# A nanobody against a PqqD family peptide chaperone

The target is the HPr-rel-A system PqqD family peptide chaperone from Sphingomonadales, possibly just one domain of it. The site consists mostly of loops, together with a strand tryptophan and the C-terminal tail.

Target sequence: MSGPRYVADAADSTLRVELDGLTALFHRPSGMTHLLAPPAPQILQVLANNPGDPSEIVSRLSQTFEVEGEEAILARLVELEASGLVWRADPGNANAEPRDRAA

Starting nanobody: QVQLVESGGGSVQAGGSLRLSCAASGYTSGIKRVAWFRQAPGKGDERVAVIYIYAGYTNYADSVKGRFTISQDNAKNTVYLQMNSLKPEDTALYYCASKSYGVPGDGYNNWGQGTQVTVSS

Structure prediction before any mutation:
Amino acid sequence: MSGPRYVADAADSTLRVELDGLTALFHRPSGMTHLLAPPAPQILQVLANNPGDPSEIVSRLSQTFEVEGEEAILARLVELEASGLVWRADPGNANAEPRDRAA
Amino acid sequence: QVQLVESGGGSVQAGGSLRLSCAASGYTSGIKRVAWFRQAPGKGDERVAVIYIYAGYTNYADSVKGRFTISQDNAKNTVYLQMNSLKPEDTALYYCASKSYGVPGDGYNNWGQGTQVTVSS
């Protein structure tokens, strides 16, 4: 089923430190530091391996960890997207072009 | 600030191959994605391929899928477009663009000048 797929940078683009049940994550390309609660670090890890929609993310997480439902995973993706750590795999090719300056 | 310079364009017979290069300079560590666009005479711009530098994700326009490959060499700060099985309809000005982290909007904030590709039958 097609739908928006999410993308994250590869794991080696970040530094991570466990901080009392949270993860402090420095995102090298942006220079920003984020404080993340589970399952956000786990979502980032599965997306760093391959893009995925919320259903695929739940499936990958459930292979090794406790599973939250798709609705909960979507909520985390919205938060991660607002933080600039994930984004939708370029579904807006046509939309971005009309708003871009072509040269 | 990022500067982009394309190279590798030229003339080739249908069925041939070309490799375009998009060399980046300046603040290259902050580049999030690079895309190749093309503009044929009398047509609007088309994004043919995109690569997300740190994610490694790539995507292609349907018109070039299976024939074009976008790739990167981070040591050289260069993004390539390998174009195989070229057709006359691939004739266009090809140019690259980049989007950096931290720049508002969903478009591209740096553009190259372009390199001409001409495919003859």

All structures and binding outcomes here are computed predictions, and none comes from an experiment. Numbering is sequential along each chain and follows no antibody scheme.

The nanobody has three binding loops, CDR1, CDR2 and CDR3. At the start, its Lys32, Tyr52 and Ala55 surround the target's Trp87, and its Tyr57 rests on target Ala89. Binder Tyr54 lies against target Asp9, Ser13 and Pro29, with a backbone-to-backbone hydrogen bond to Ala10. Binder Tyr101 hydrogen-bonds to target Asp9 and touches His27, Pro29 and Ser30. In the nanobody's framework, Arg47 forms a salt bridge with target Asp90, and Trp111 meets target Arg101.

Each step applies its replacements to the best design so far.

## The loops around the target's Trp87 and Pro29

What does K32I + A55R do beside the target's Trp87?

The modelled interaction gets weaker. Binder Lys32 and Ala55 both touch that tryptophan, whereas the variant has no reliable pose from which to read contacts. Arginine may be too large for alanine's place, though branched isoleucine could also fit poorly.

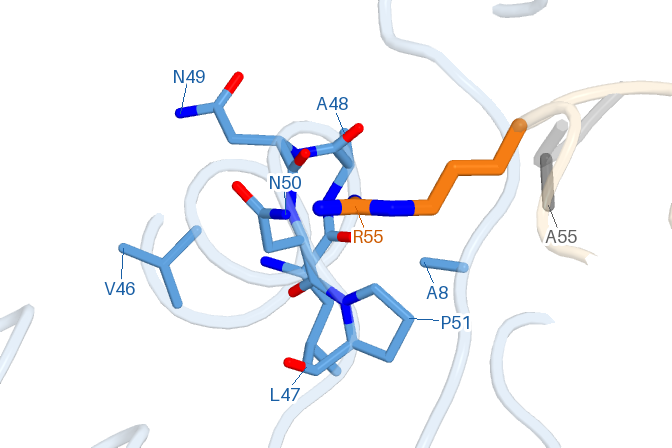
A55R is overlaid on the earlier pose near target Ala8 and Val46 to Pro51, with the old side chain gray, the new one orange and target residues blue. Dashes in these pictures mark polar contacts in a single prediction; a bond that most other predictions lack is treated as absent in the text.

How does the binder fare with Y52W + Y54G + G107L?

Predicted binding weakens, and the binder's placement becomes uncertain. Glycine removes the ring lying on target Asp9, Ser13 and Pro29, while tryptophan enlarges the one against Trp87. Either could hurt, as could leucine at binder position 107, which starts with no stable contact.

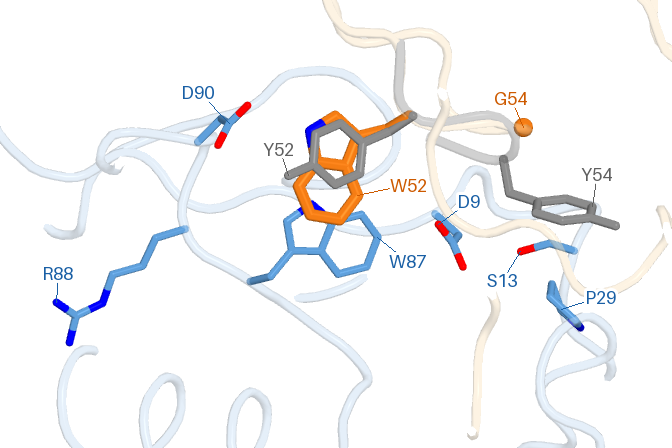
Y54G and Y52W are overlaid on the earlier pose among target Asp9, Ser13, Pro29 and Trp87.

What follows from Y54R + Y101A?

The result is a weaker modelled interaction, with no dependable pose. Both binder tyrosines touch the target's Pro29, and aromatic rings pack well against proline, so losing them together is a plausible cause.

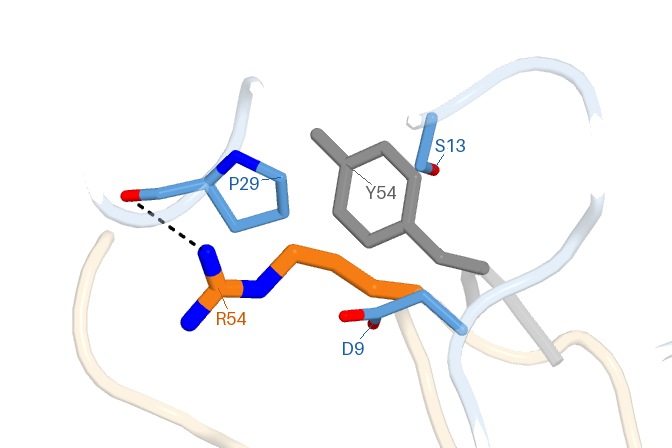
Y54R appears beside target Asp9, Ser13 and Pro29.

Does G30D + D106Q change anything?

It weakens the modelled interaction and leaves the pose unresolved. Binder Gly30 only grazes target Pro29, and binder Asp106 has no steady partner, so the contacts do not explain the loss.

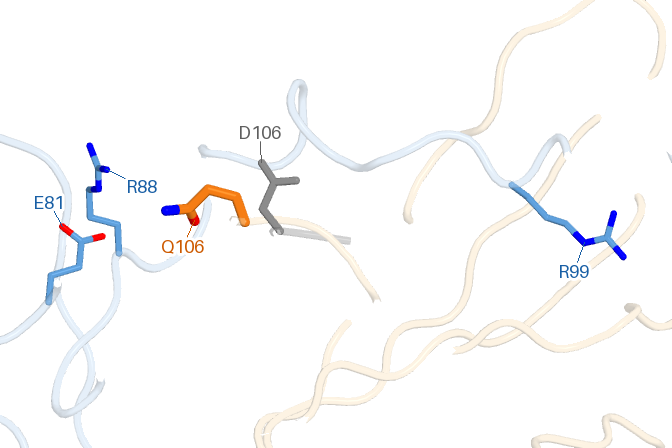
D106Q is shown with target Glu81, Arg88 and Arg99.

What is the effect of A55Y + Y57R + D106N?

The computed interaction is weaker, and no clear pose emerges. Tyrosine may crowd the target's Trp87 where alanine fits, and arginine may cover target Ala89 less well than a flat ring does.

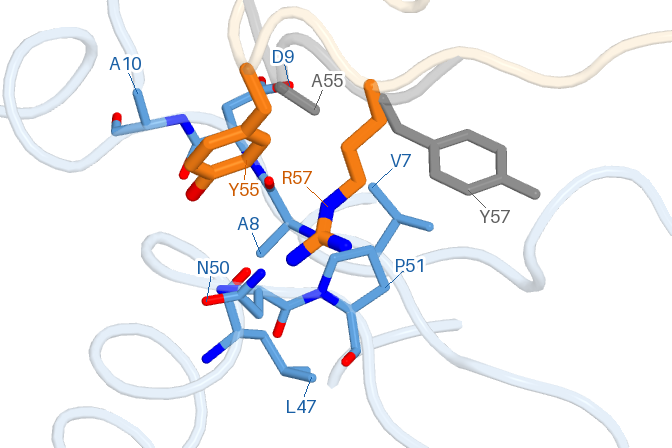
A55Y and Y57R are overlaid on the earlier pose near target Val7 to Ala10 and Pro51.

Suppose the step is K32S + Y52M + Y54W: what happens?

Binding is predicted to weaken, and the new contacts cannot be assigned. Next to target Trp87, the binder loses lysine's long chain and a tyrosine ring, while a bulkier ring replaces the one on target Pro29. Their separate effects are unknown.

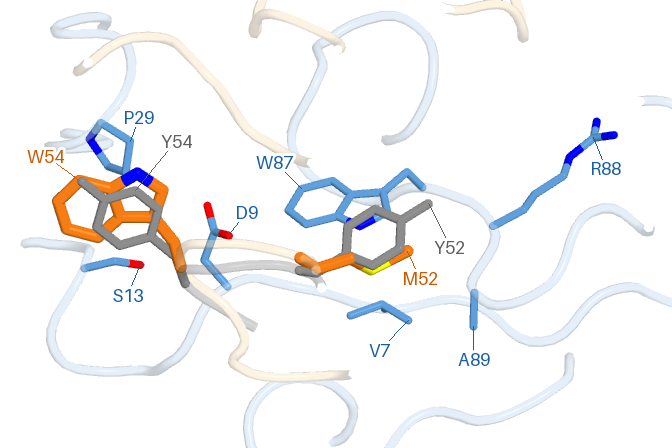
Y54W and Y52M are drawn with target Val7, Asp9, Pro29 and Trp87.

How does CDR2 respond to Y52G + Y57P?

The modelled interaction weakens, without a settled pose. The rings touching target Trp87 and Ala89 both disappear. Glycine also loosens a backbone and proline constrains it, so the loop may change shape.

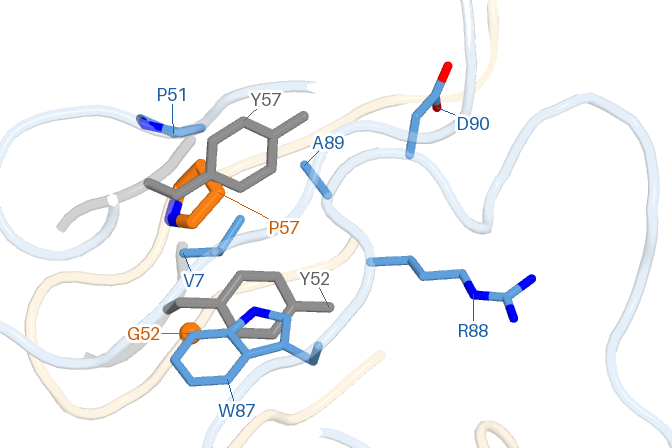
Y57P and Y52G appear with target Val7, Pro51, Trp87 and Ala89.

## The loop edges and nearby CDR2

Where does G30L + G107R + Y108F lead?

It leads to a weaker modelled interaction and an uncertain pose. Beforehand, binder Gly30 and Tyr108 merely brush target Pro29 and Asp90, respectively, and binder Gly107 has no lasting contact. These contacts explain little, although the glycines may permit useful loop shapes.

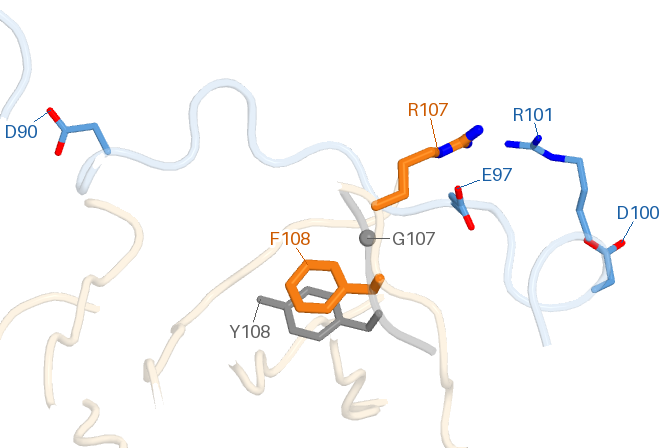
G107R and Y108F are shown with target Asp90, Glu97, Asp100 and Arg101.

What happens when tyrosines become leucines in Y54L + Y108L?

Predicted binding is weaker, so the starting design remains the best design so far. The variant cannot be placed reliably. Binder Tyr54 has much more contact to lose than Tyr108, which suggests that leucine poorly imitates its flat ring against target Asp9 and Pro29.

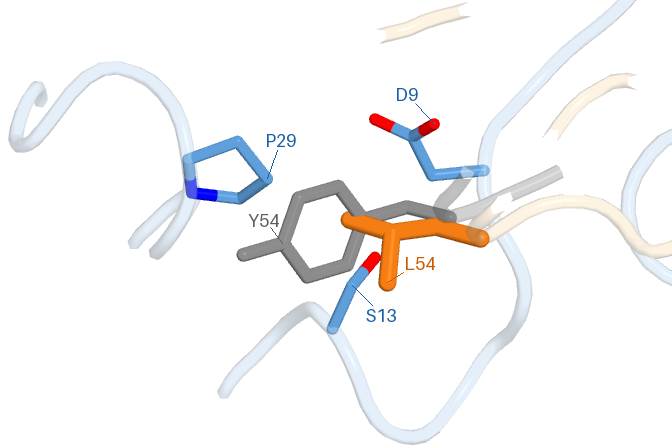
Y54L is drawn beside target Asp9, Ser13 and Pro29.

What comes of S29I + G56S?

The modelled interaction gets stronger, and both replacements are carried forward. Binder Ile29 only brushes target Pro29, as serine does, and position 56 has no steady contact before or after. Binder Arg47 even loses its packing against target Asp90, so the contacts leave this gain unexplained.

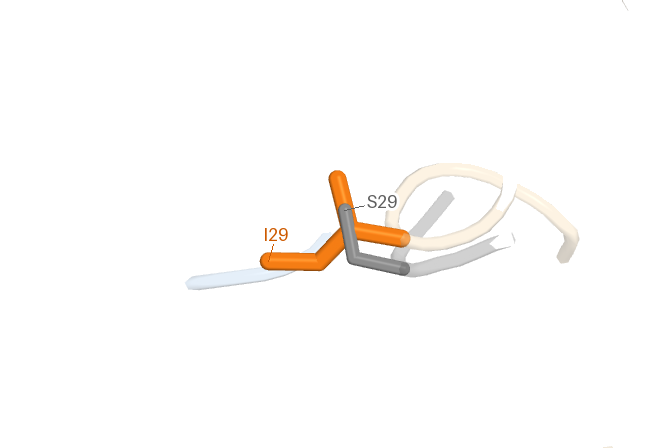
S29I is shown with no target residue near enough to draw.

## The aromatic side chains and CDR1

How does Y57D + N59R + Y101Q compare with the best design so far?

Its modelled interaction is much weaker, with no trustworthy pose. Binder Tyr57 by now lies on target Val7 and Ala89, a nonpolar patch that probably disfavors aspartate. Glutamine can form hydrogen bonds but lacks the ring that binder Tyr101 lays on target His27, Pro29 and Ser30. Replacing binder Asn59, which skims target Asp90 and Pro91, may also contribute.

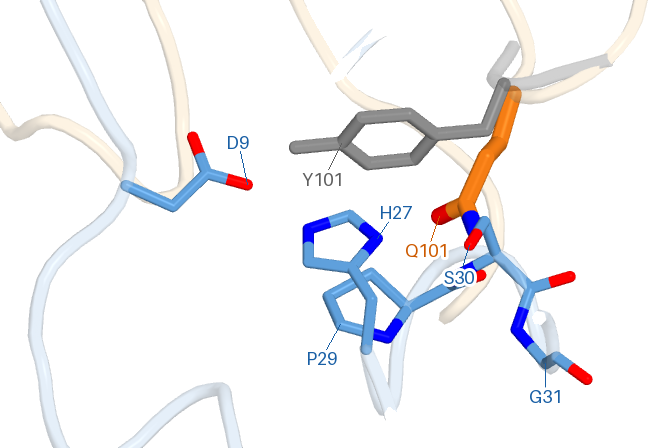
Y101Q is overlaid on the earlier pose beside target Asp9, His27, Pro29 and Ser30.

What difference does Y52F + Y108E make?

The modelled interaction is about unchanged, and the pair is not kept. Phenylalanine rests on target Trp87 just as tyrosine does, suggesting that the hydroxyl is dispensable in this pose. Binder position 108 has no stable contact with either side chain.

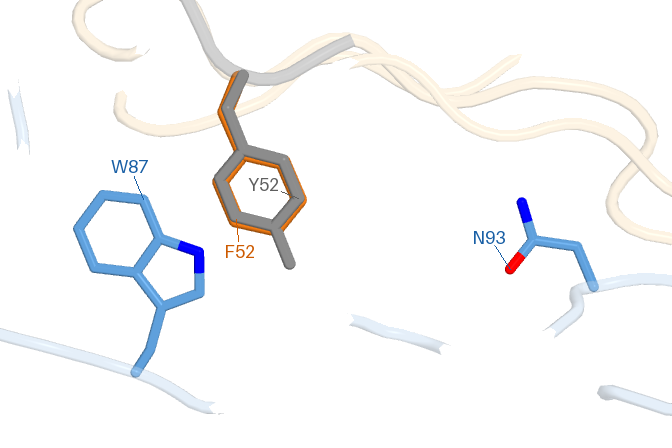
Y52F appears with target Trp87 and Asn93.

What does G30N + K32Q do in CDR1?

It makes the modelled interaction much stronger, and both replacements are kept. Binder Gln32 retains lysine's contact with target Trp87, while binder Asn30 lightly touches target Ser30 as well as Pro29.

The pose also shifts. Binder Tyr52 leaves target Trp87 to lie on Val7 and hydrogen-bond to the backbone of Arg88, and binder Tyr101 now reaches that tryptophan. Binder Asp45 and Tyr54 lose their packing against target Pro98 and Ser13, respectively. This rearrangement may explain the gain, but neither replacement can be credited alone.

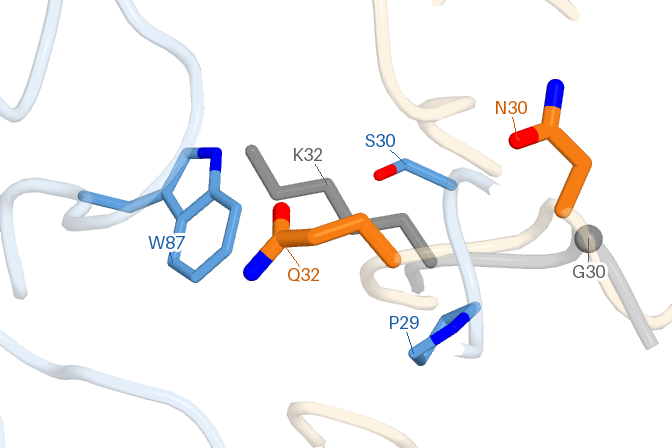
K32Q and G30N are drawn with target Pro29, Ser30 and Trp87.

In this shifted pose, what does Y52M + Y101W bring?

Predicted binding becomes much weaker, and no reliable pose remains. Methionine cannot reproduce the tyrosine hydroxyl's bond to the backbone of target Arg88. Tryptophan may be too large for binder Tyr101's place among target His27, Pro29, Ser30 and Trp87, and it lacks the hydroxyl for Asp9.

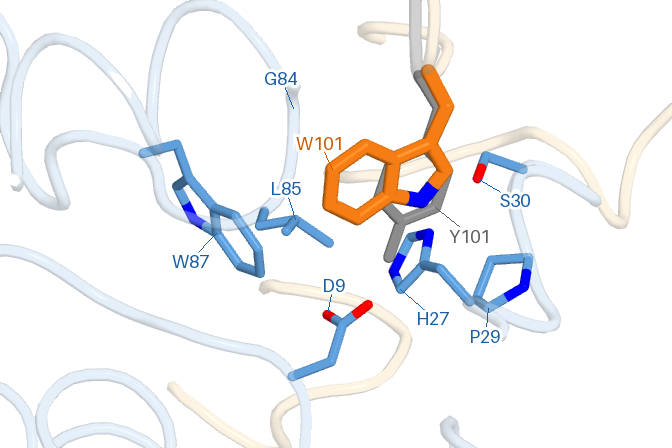
Y101W is shown among target Asp9, His27, Pro29, Ser30 and Trp87.

How does R33K + Y54H + Y57F turn out?

The modelled interaction strengthens, and all three replacements are carried forward. Where binder Arg33 only grazes target Trp87, Lys33 lies against Asp90 and forms a salt bridge with it. Binder His54 preserves the contacts with target Asp9 and Pro29 and the backbone bond to Ala10. Binder Phe57 covers target Val7, Pro51 and Ala89 as tyrosine does.

Elsewhere, binder Asn30 and Asp45 gain hydrogen bonds to the backbones of target Pro29 and Ala96, respectively, and binder Arg47 again packs against target Asp90. The new charge pair is a plausible cause of the gain, though this step does not isolate it.

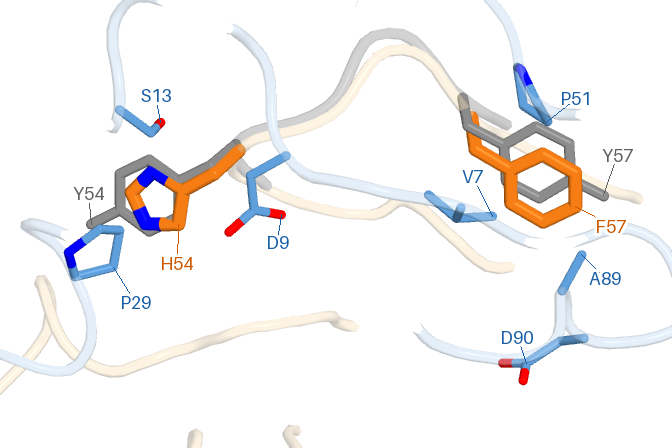
Y57F and Y54H appear with target Val7, Asp9, Pro29, Pro51 and Ala89.

What results from Y27H + V103I + D106G?

Predicted binding stays about level, so these replacements are not adopted. None of the positions holds a steady target contact before or after. Binder Tyr52 gains a hydrogen bond to the backbone of target Asp90, without evident benefit.

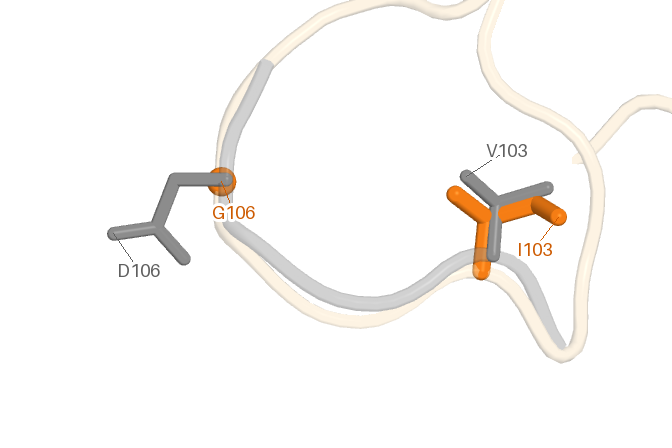
D106G and V103I are shown with no target residue close enough to draw.

## The whole interface

The best design overall carries S29I + G30N + K32Q + R33K + Y54H + G56S + Y57F. Its modelled interaction is much stronger than the starting design's, and its interface is predicted with confidence.

Final nanobody: QVQLVESGGGSVQAGGSLRLSCAASGYTINIQKVAWFRQAPGKGDERVAVIYIHASFTNYADSVKGRFTISQDNAKNTVYLQMNSLKPEDTALYYCASKSYGVPGDGYNNWGQGTQVTVSS

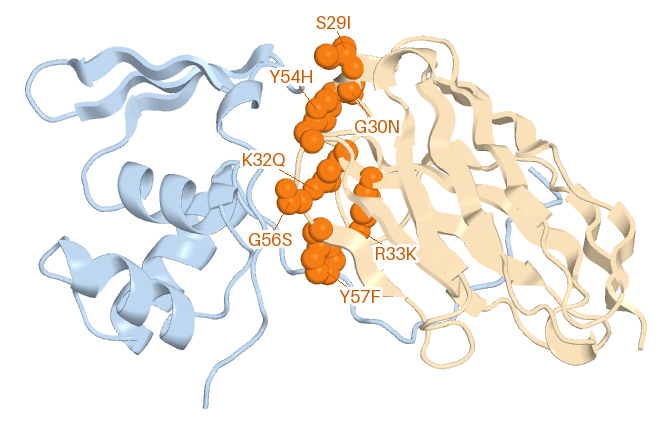
The final complex shows the target in pale blue and the binder in pale orange, with side chains that differ from the start as orange spheres.

Because every step combines replacements, preferences at single positions are inferences. The predictions favor single aromatic rings on the binder: Tyr101 between target Asp9, Pro29 and Trp87, histidine or tyrosine at 54 against target Pro29, and phenylalanine or tyrosine at 57 over target Val7, Pro51 and Ala89. Binder Tyr52 suits the final pose, where it hydrogen-bonds to target Arg88 and Asp90, although phenylalanine is tolerated before the shift.

In CDR1, the predictions favor neutral amides at 30 and 32, beside target Pro29 and Trp87, and lysine at 33, which joins binder Arg47 in pairing with target Asp90. The binder's framework adds hydrogen bonds along the target's tail, from Pro91 to Ala96.

They disfavor combinations that remove the binder's rings at 52, 54, 57 or 101, put tryptophan at 52, 54 or 101, or place bulky side chains at Ala55 or Gly107.